Researcher: A tyrosine on one of the target's strands stands out among the mostly small or aliphatic residues of this site. The target is an integrase DNA-binding domain-containing protein from Burkholderiales, and the binder is a nanobody, numbered sequentially.

Target: MYVAVSPAGALSFRYDYRMSGRRETLVIGRYDPDIGAKRGRNPDDLDYGMSLSLTEARLLLARAWRLVEHGESPRATVAANAS

Starting nanobody: QVQLVESGGGLVQPGGSLRLSCAASGFTSDDILMAWFRQAPGKEREGVSWLIVALGLTTYVDSVKDRFTISRHNANNTVYLQMNMLKPEDTAIYYCAALDLRDYPGDVRKADYWGQGTQVTVSS

Structure prediction before any mutation:
Amino acid sequence: MYVAVSPAGALSFRYDYRMSGRRETLVIGRYDPDIGAKRGRNPDDLDYGMSLSLTEARLLLARAWRLVEHGESPRATVAANAS
Amino acid sequence: QVQLVESGGGLVQPGGSLRLSCAASGFTSDDILMAWFRQAPGKEREGVSWLIVALGLTTYVDSVKDRFTISRHNANNTVYLQMNMLKPEDTAIYYCAALDLRDYPGDVRKADYWGQGTQVTVSS
Repeated sequence: MYVAVSPAGALSFRYDYRMSGRRETLVIGRYDPDIGAKRGRNPDDLDYGMSLSLTEARLLLARAWRLVEHGESPRATVAANAS
Repeated sequence: QVQLVESGGGLVQPGGSLRLSCAASGFTSDDILMAWFRQAPGKEREGVSWLIVALGLTTYVDSVKDRFTISRHNANNTVYLQMNMLKPEDTAIYYCAALDLRDYPGDVRKADYWGQGTQVTVSS
């Protein structure tokens, strides 16, 4: 898992993993300092692709890692929720 | 008071390696983005690598990917840049920089704190 810097200098959190011999990449979300200044959100309300604090990014990265460890694709879940 | 002090620059042959160090002090949290920038003669200063201290996550510009490694040693609060397979085009002054992510301006190229720089010269 890693961070990416956009041409505009913005930060995104990313996770690369293998699923059934196939390489997948999940965008966990973007860093937003205004989120970090607020009280924590309910973890059940967090979803991949959101603007996240550092604490929230750690939580979603851990969630994605546990899905992959159990043979489930977190990317499939993101596709169902992305609109 | 935040201070960044680089060391480890020098003259090296093409294909060689150097390890730069950045001793950091005065930070009050781990919500810090540490970075290495470089400036070659006649060019603008450019970002090379970034590390989010709180998460241990890193990134690199494409030109140094797989050759350079940014890392941090918690015990002495030092950030390193391991530079392998050095090329003449890597010749530059290398700067350690830091950005407080609590005051992040949306652009990691706008660091708040800068070291004095250390010269790296890659020449036969």

Modeller: That is the target's Tyr31, which meets the binder's CDR3, while CDR2 lies along the target's first strand. All structures and binding effects here are computed estimates, unchecked by experiment.

Researcher: What does glutamine in place of the binder's Tyr104 do?

Modeller: The mutant is predicted to bind far more weakly. In CDR3, Tyr104 hydrogen-bonds to the backbone of target Gly9 and Leu11 and rests against Tyr31 and Pro33. Glutamine, shorter and ringless, yields no reliable bound structure.

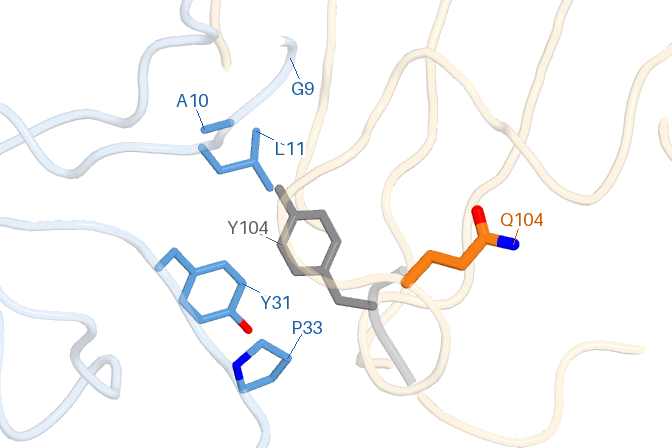
Glutamine (orange) in place of Tyr104 (gray), with target residues including Tyr31 and Pro33 in blue. Each close-up shows one of several predicted models, with close polar atoms joined by dashes; the text follows the consensus of the predictions, so the two can differ.

Researcher: And lysine in place of Tyr104?

Modeller: The modelled interface deteriorates sharply, and the binder's placement becomes uncertain. A flexible, charged chain is probably a poor substitute for a flat ring against target Tyr31 and Pro33.

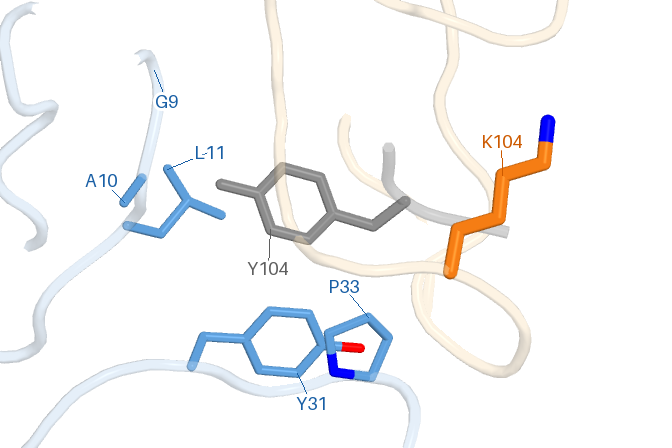
Lysine in place of Tyr104, near target Leu11, Tyr31 and Pro33.

Researcher: What about isoleucine in place of Leu57, in CDR2?

Modeller: It is predicted to be severely damaging. Leucine nestles among target Met1, Tyr2, Val3 and Phe13, whereas isoleucine gives no dependable complex. Both are hydrophobic, so branching nearer the backbone may be the problem.

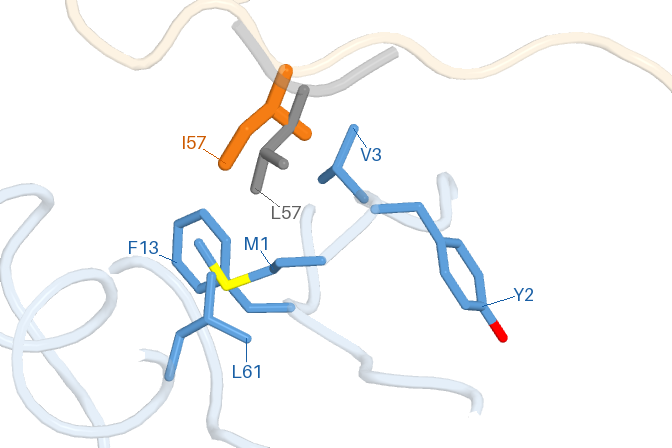
Isoleucine in place of Leu57, near target Met1, Tyr2, Val3 and Phe13.

Researcher: Valine in place of Arg102, in CDR3?

Modeller: That is predicted to be tolerated, with little change, and is not kept. Either side chain only grazes target Tyr31 and Pro33, suggesting a peripheral position. Elsewhere, binder Thr59 loses touch with target Val5.

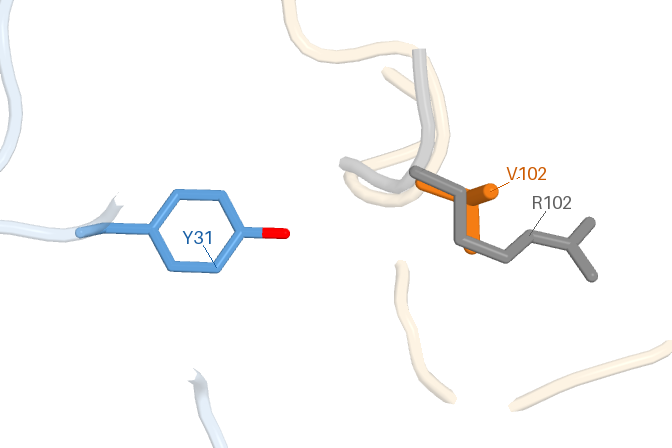
Valine in place of Arg102, beside target Tyr31.

Researcher: How does isoleucine fare in place of Leu55?

Modeller: The mutant is far less likely to bind, by the model. This CDR2 leucine lies against target Phe13 and Arg58, and its isomer cannot be placed with confidence. Shape again seems to matter.

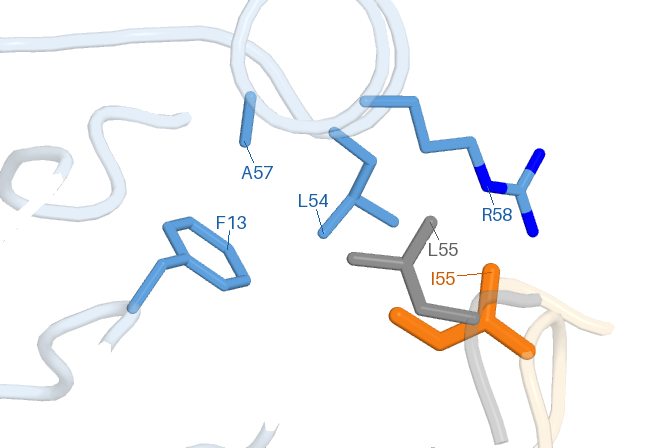
Isoleucine in place of Leu55, near target Phe13 and Arg58.

Researcher: Threonine in place of Tyr104?

Modeller: Predicted binding is much weaker, with no settled arrangement. Threonine has a hydroxyl, but probably lacks the reach to bond with target Gly9 and Leu11.

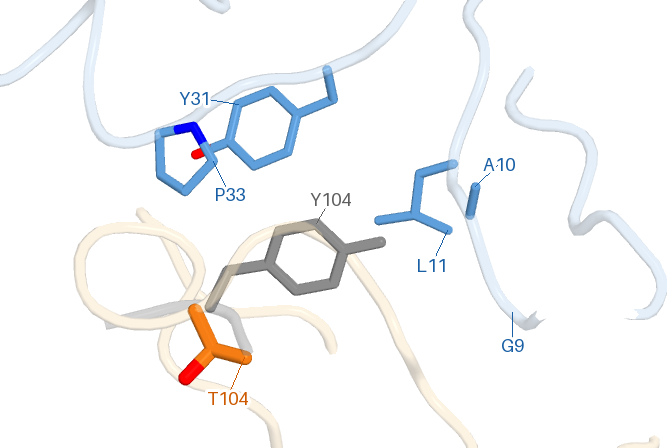
Threonine in place of Tyr104, near target Gly9, Leu11 and Tyr31.

Researcher: And proline in place of Tyr104?

Modeller: The modelled interface deteriorates badly, leaving no trustworthy structure. Proline's side chain cannot form tyrosine's hydrogen bonds, and it may also distort the loop.

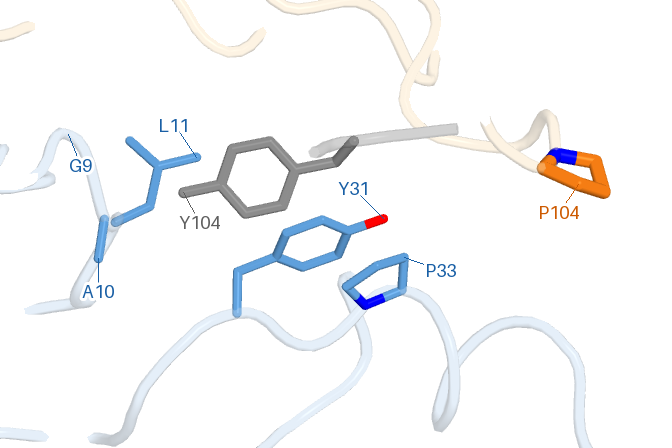
Proline in place of Tyr104, overlaid on the earlier pose near target Tyr31 and Pro33.

Researcher: In CDR1, what about threonine in place of Asp31?

Modeller: It is predicted to bind more weakly. The aspartate leans on target Leu54, and with threonine the docking is uncertain. That contact alone does not explain the loss.

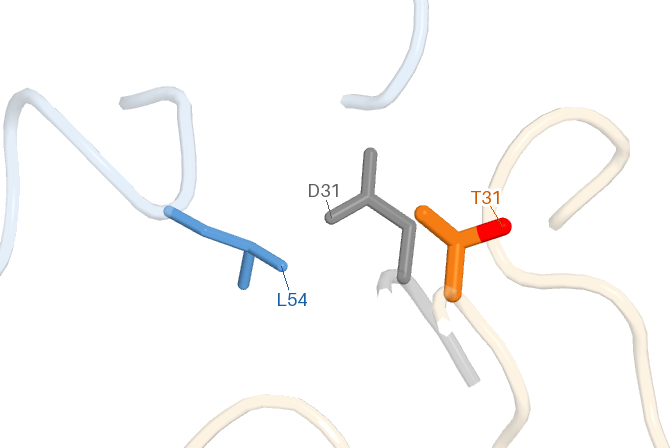
Threonine in place of Asp31, beside target Leu54.

Researcher: Serine in place of Asp107, in CDR3?

Modeller: The edit is predicted to be very damaging, with no convincing complex. Asp107 only brushes target Ala8 and Gly9, so any role may lie in shaping the binder's loop.

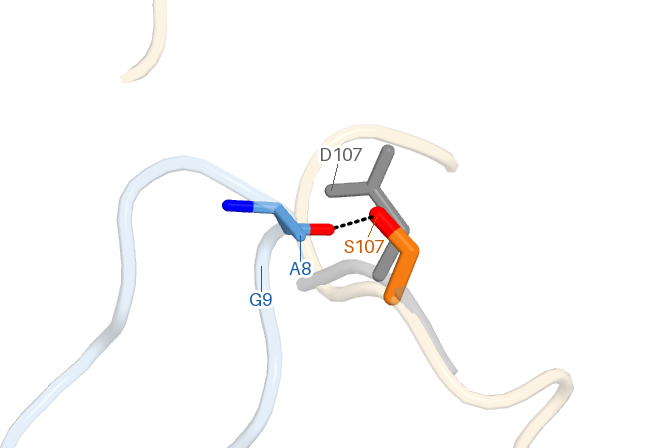
Serine in place of Asp107, near target Ala8 and Gly9.

Researcher: What happens with serine in place of Thr59, in CDR2?

Modeller: The modelled interface improves, and this mutant becomes the current lead. Serine keeps threonine's hydrogen bond to the target's Val3 backbone and its packing on Val3, but gives up Val5. Dropping the methyl may ease the fit, though the contacts show no obvious gain.

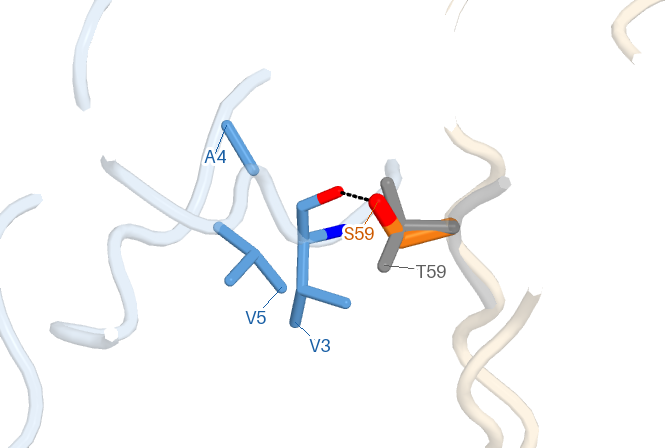
Serine in place of Thr59, along target Val3, Ala4 and Val5.

Researcher: With Ser59 present, what does glutamine in place of Tyr104 do?

Modeller: It is again predicted to bind far more weakly, with no reliable placement. In the current lead, tyrosine also presses on target Leu11, adding to the packing that glutamine presumably cannot match.

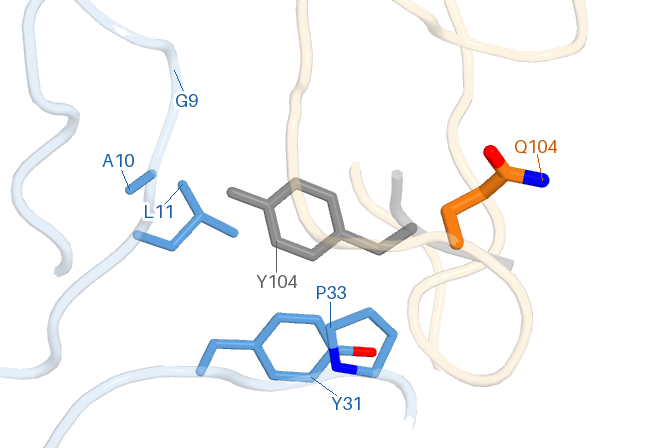
Glutamine in place of Tyr104, near target Leu11, Tyr31 and Pro33.

Researcher: Tyrosine in place of Arg109, in CDR3?

Modeller: This is predicted to be advantageous, and joins Ser59 in the current lead. Arginine hydrogen-bonds to the backbone of target Ala8. Tyrosine bonds to that of Ser6 instead and covers Pro7, Ala8 and Gly9. A broad ring plausibly suits this turn of small, uncharged residues.

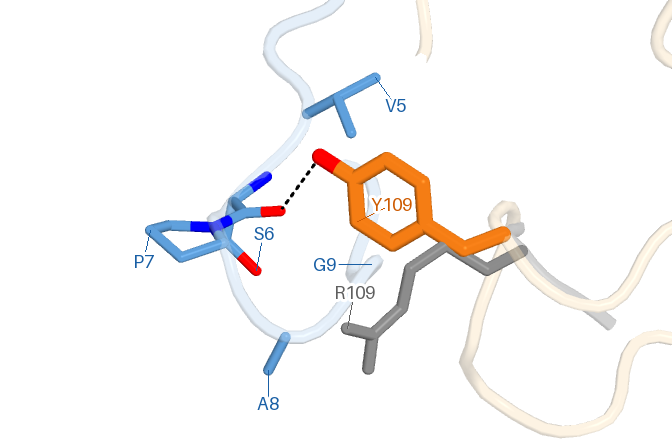
Tyrosine in place of Arg109, near target Ser6, Pro7, Ala8 and Gly9.

Researcher: Arginine in place of Tyr104?

Modeller: By the model, binding becomes much less likely, and no clear complex emerges. Arginine has length and hydrogen-bond donors, but its charge probably fits poorly where tyrosine meets target Leu11, Tyr31 and Pro33.

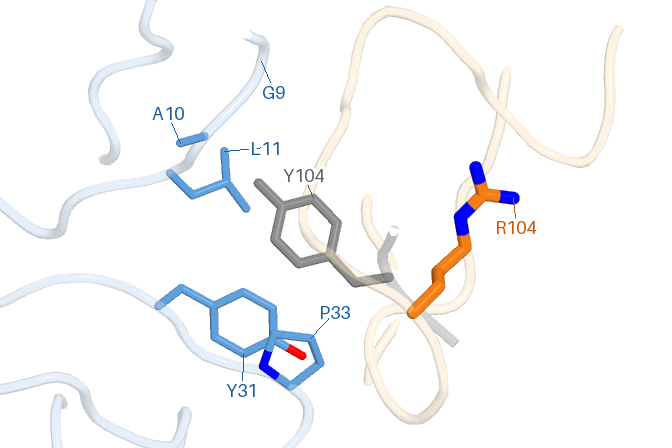
Arginine in place of Tyr104, near target Leu11, Tyr31 and Pro33.

Researcher: What about tyrosine in place of Gly106, also in CDR3?

Modeller: The mutant is predicted to bind more tightly and takes over as the current lead. Glycine hardly reaches target Ala8, Gly9 and Ala10. Tyrosine fits against Ala10, Leu11, Tyr31 and Pro33, and hydrogen-bonds to the backbone of Leu11 and Tyr31. Binder Tyr104 releases Gly9 and Leu11 and now meets Asp34, so the new ring appears to inherit much of its role.

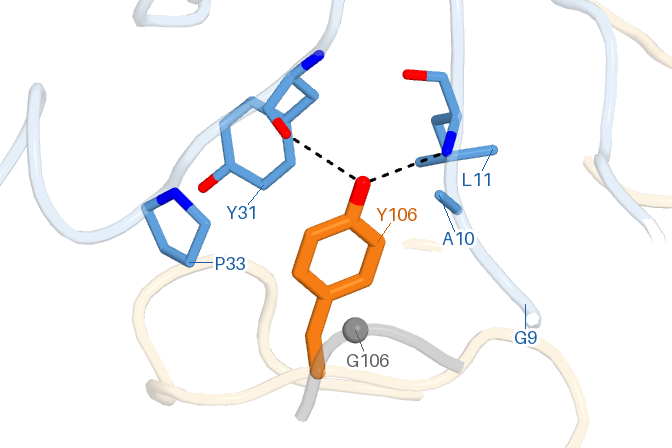
Tyrosine in place of Gly106, near target Ala10, Leu11, Tyr31 and Pro33.

Researcher: Glutamate in place of the binder's Asp31?

Modeller: Predicted binding is essentially unchanged, so aspartate stays. Both acids touch target Leu54. Given the threonine result, this position may prefer a negative charge or no branching beside the backbone.

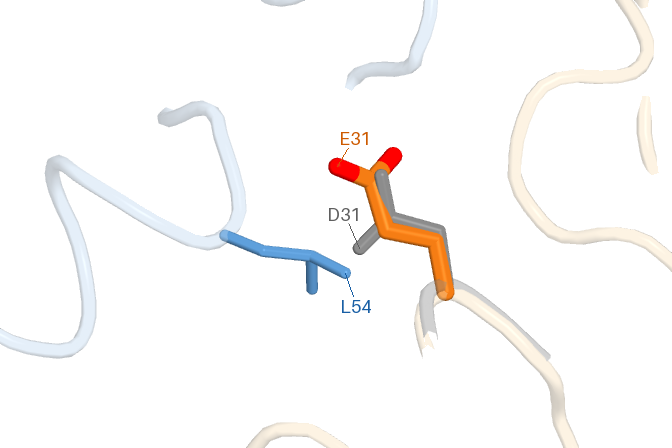
Glutamate in place of Asp31, beside target Leu54.

Researcher: And alanine in place of Ser59?

Modeller: The modelled interface deteriorates. Alanine touches target Ala4 but loses serine's hydrogen bond and packing with Val3. Binder Leu33 and Ile52 gain contact with target Leu11, and Ile52 with Tyr31, while binder Asp31, Ala54 and Leu55 lose their hold on the target's Leu54 and Arg58. The hydroxyl may help keep the binder aligned.

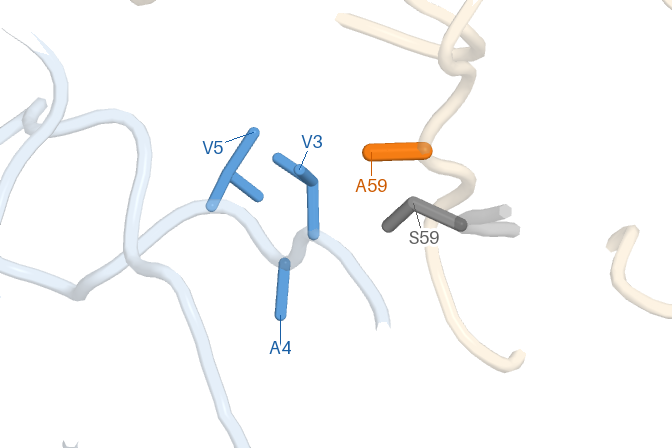
Alanine in place of Ser59, along target Val3, Ala4 and Val5.

Researcher: Methionine in place of Asp107?

Modeller: That mutant is far less likely to bind, by the model, and its position is unresolved. Aspartate's faint contact with target Ala8 and Gly9 cannot explain this. As with serine, the loop may miss the carboxylate.

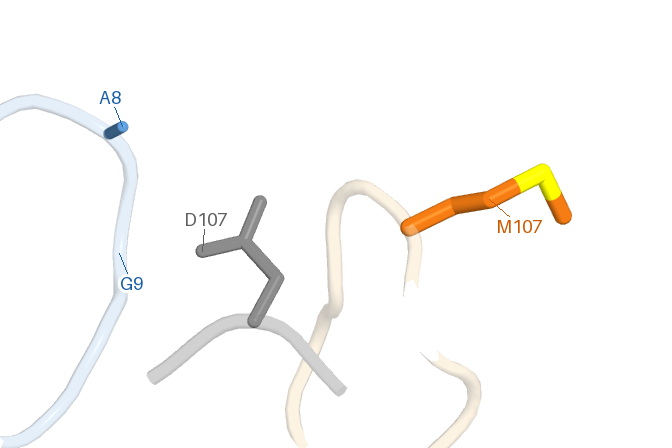
Methionine in place of Asp107, overlaid on the earlier pose near target Ala8 and Gly9.

Researcher: Methionine in place of Val108, in CDR3?

Modeller: A large loss of binding is predicted, with no credible complex. Valine sits among target Val5, Gly9 and Leu11, and forms a backbone-to-backbone hydrogen bond with Gly9. Methionine may be too long for that space.

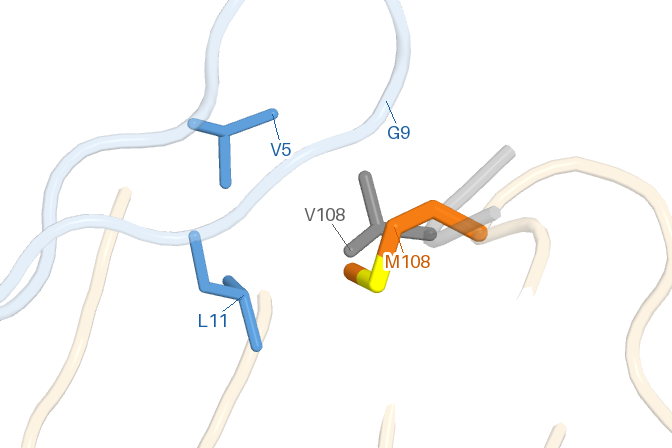
Methionine in place of Val108, overlaid on the earlier pose near target Val5, Gly9 and Leu11.

Researcher: Which design is best overall?

Modeller: The one carrying Ser59, Tyr106 and Tyr109. It is predicted to bind far more tightly than the starting nanobody, with a confidently modelled interface.

Final nanobody: QVQLVESGGGLVQPGGSLRLSCAASGFTSDDILMAWFRQAPGKEREGVSWLIVALGLTSYVDSVKDRFTISRHNANNTVYLQMNMLKPEDTAIYYCAALDLRDYPYDVYKADYWGQGTQVTVSS

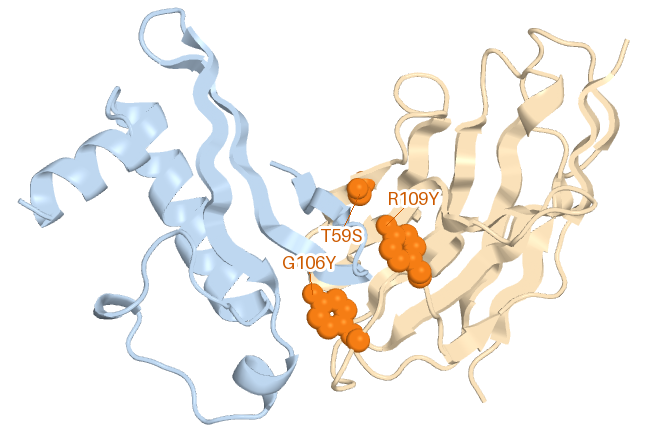
The final complex, with the target pale blue, the binder pale orange and the changed side chains as orange spheres.

Researcher: So what does this target want from a binder?

Modeller: In CDR2, the predictions favor leucines at 55 and 57 around target Phe13, with Thr58 and a small hydroxyl side chain at 59 bonding to the target's Val3 backbone. In CDR3, they favor compact Val108 beside target Val5 and Leu11, and tyrosines that combine packing with backbone hydrogen bonds: Tyr106 by target Leu11 and Tyr31, and Tyr109 over the Pro7 turn. Tyr104 is worth keeping, though its replacements all come from designs without Tyr106. The predictions also favor aspartate at binder position 107 and either acid at 31. They argue against isoleucine at 55 or 57, threonine at 31, alanine at 59, methionine at 108 and non-aromatic residues at 104.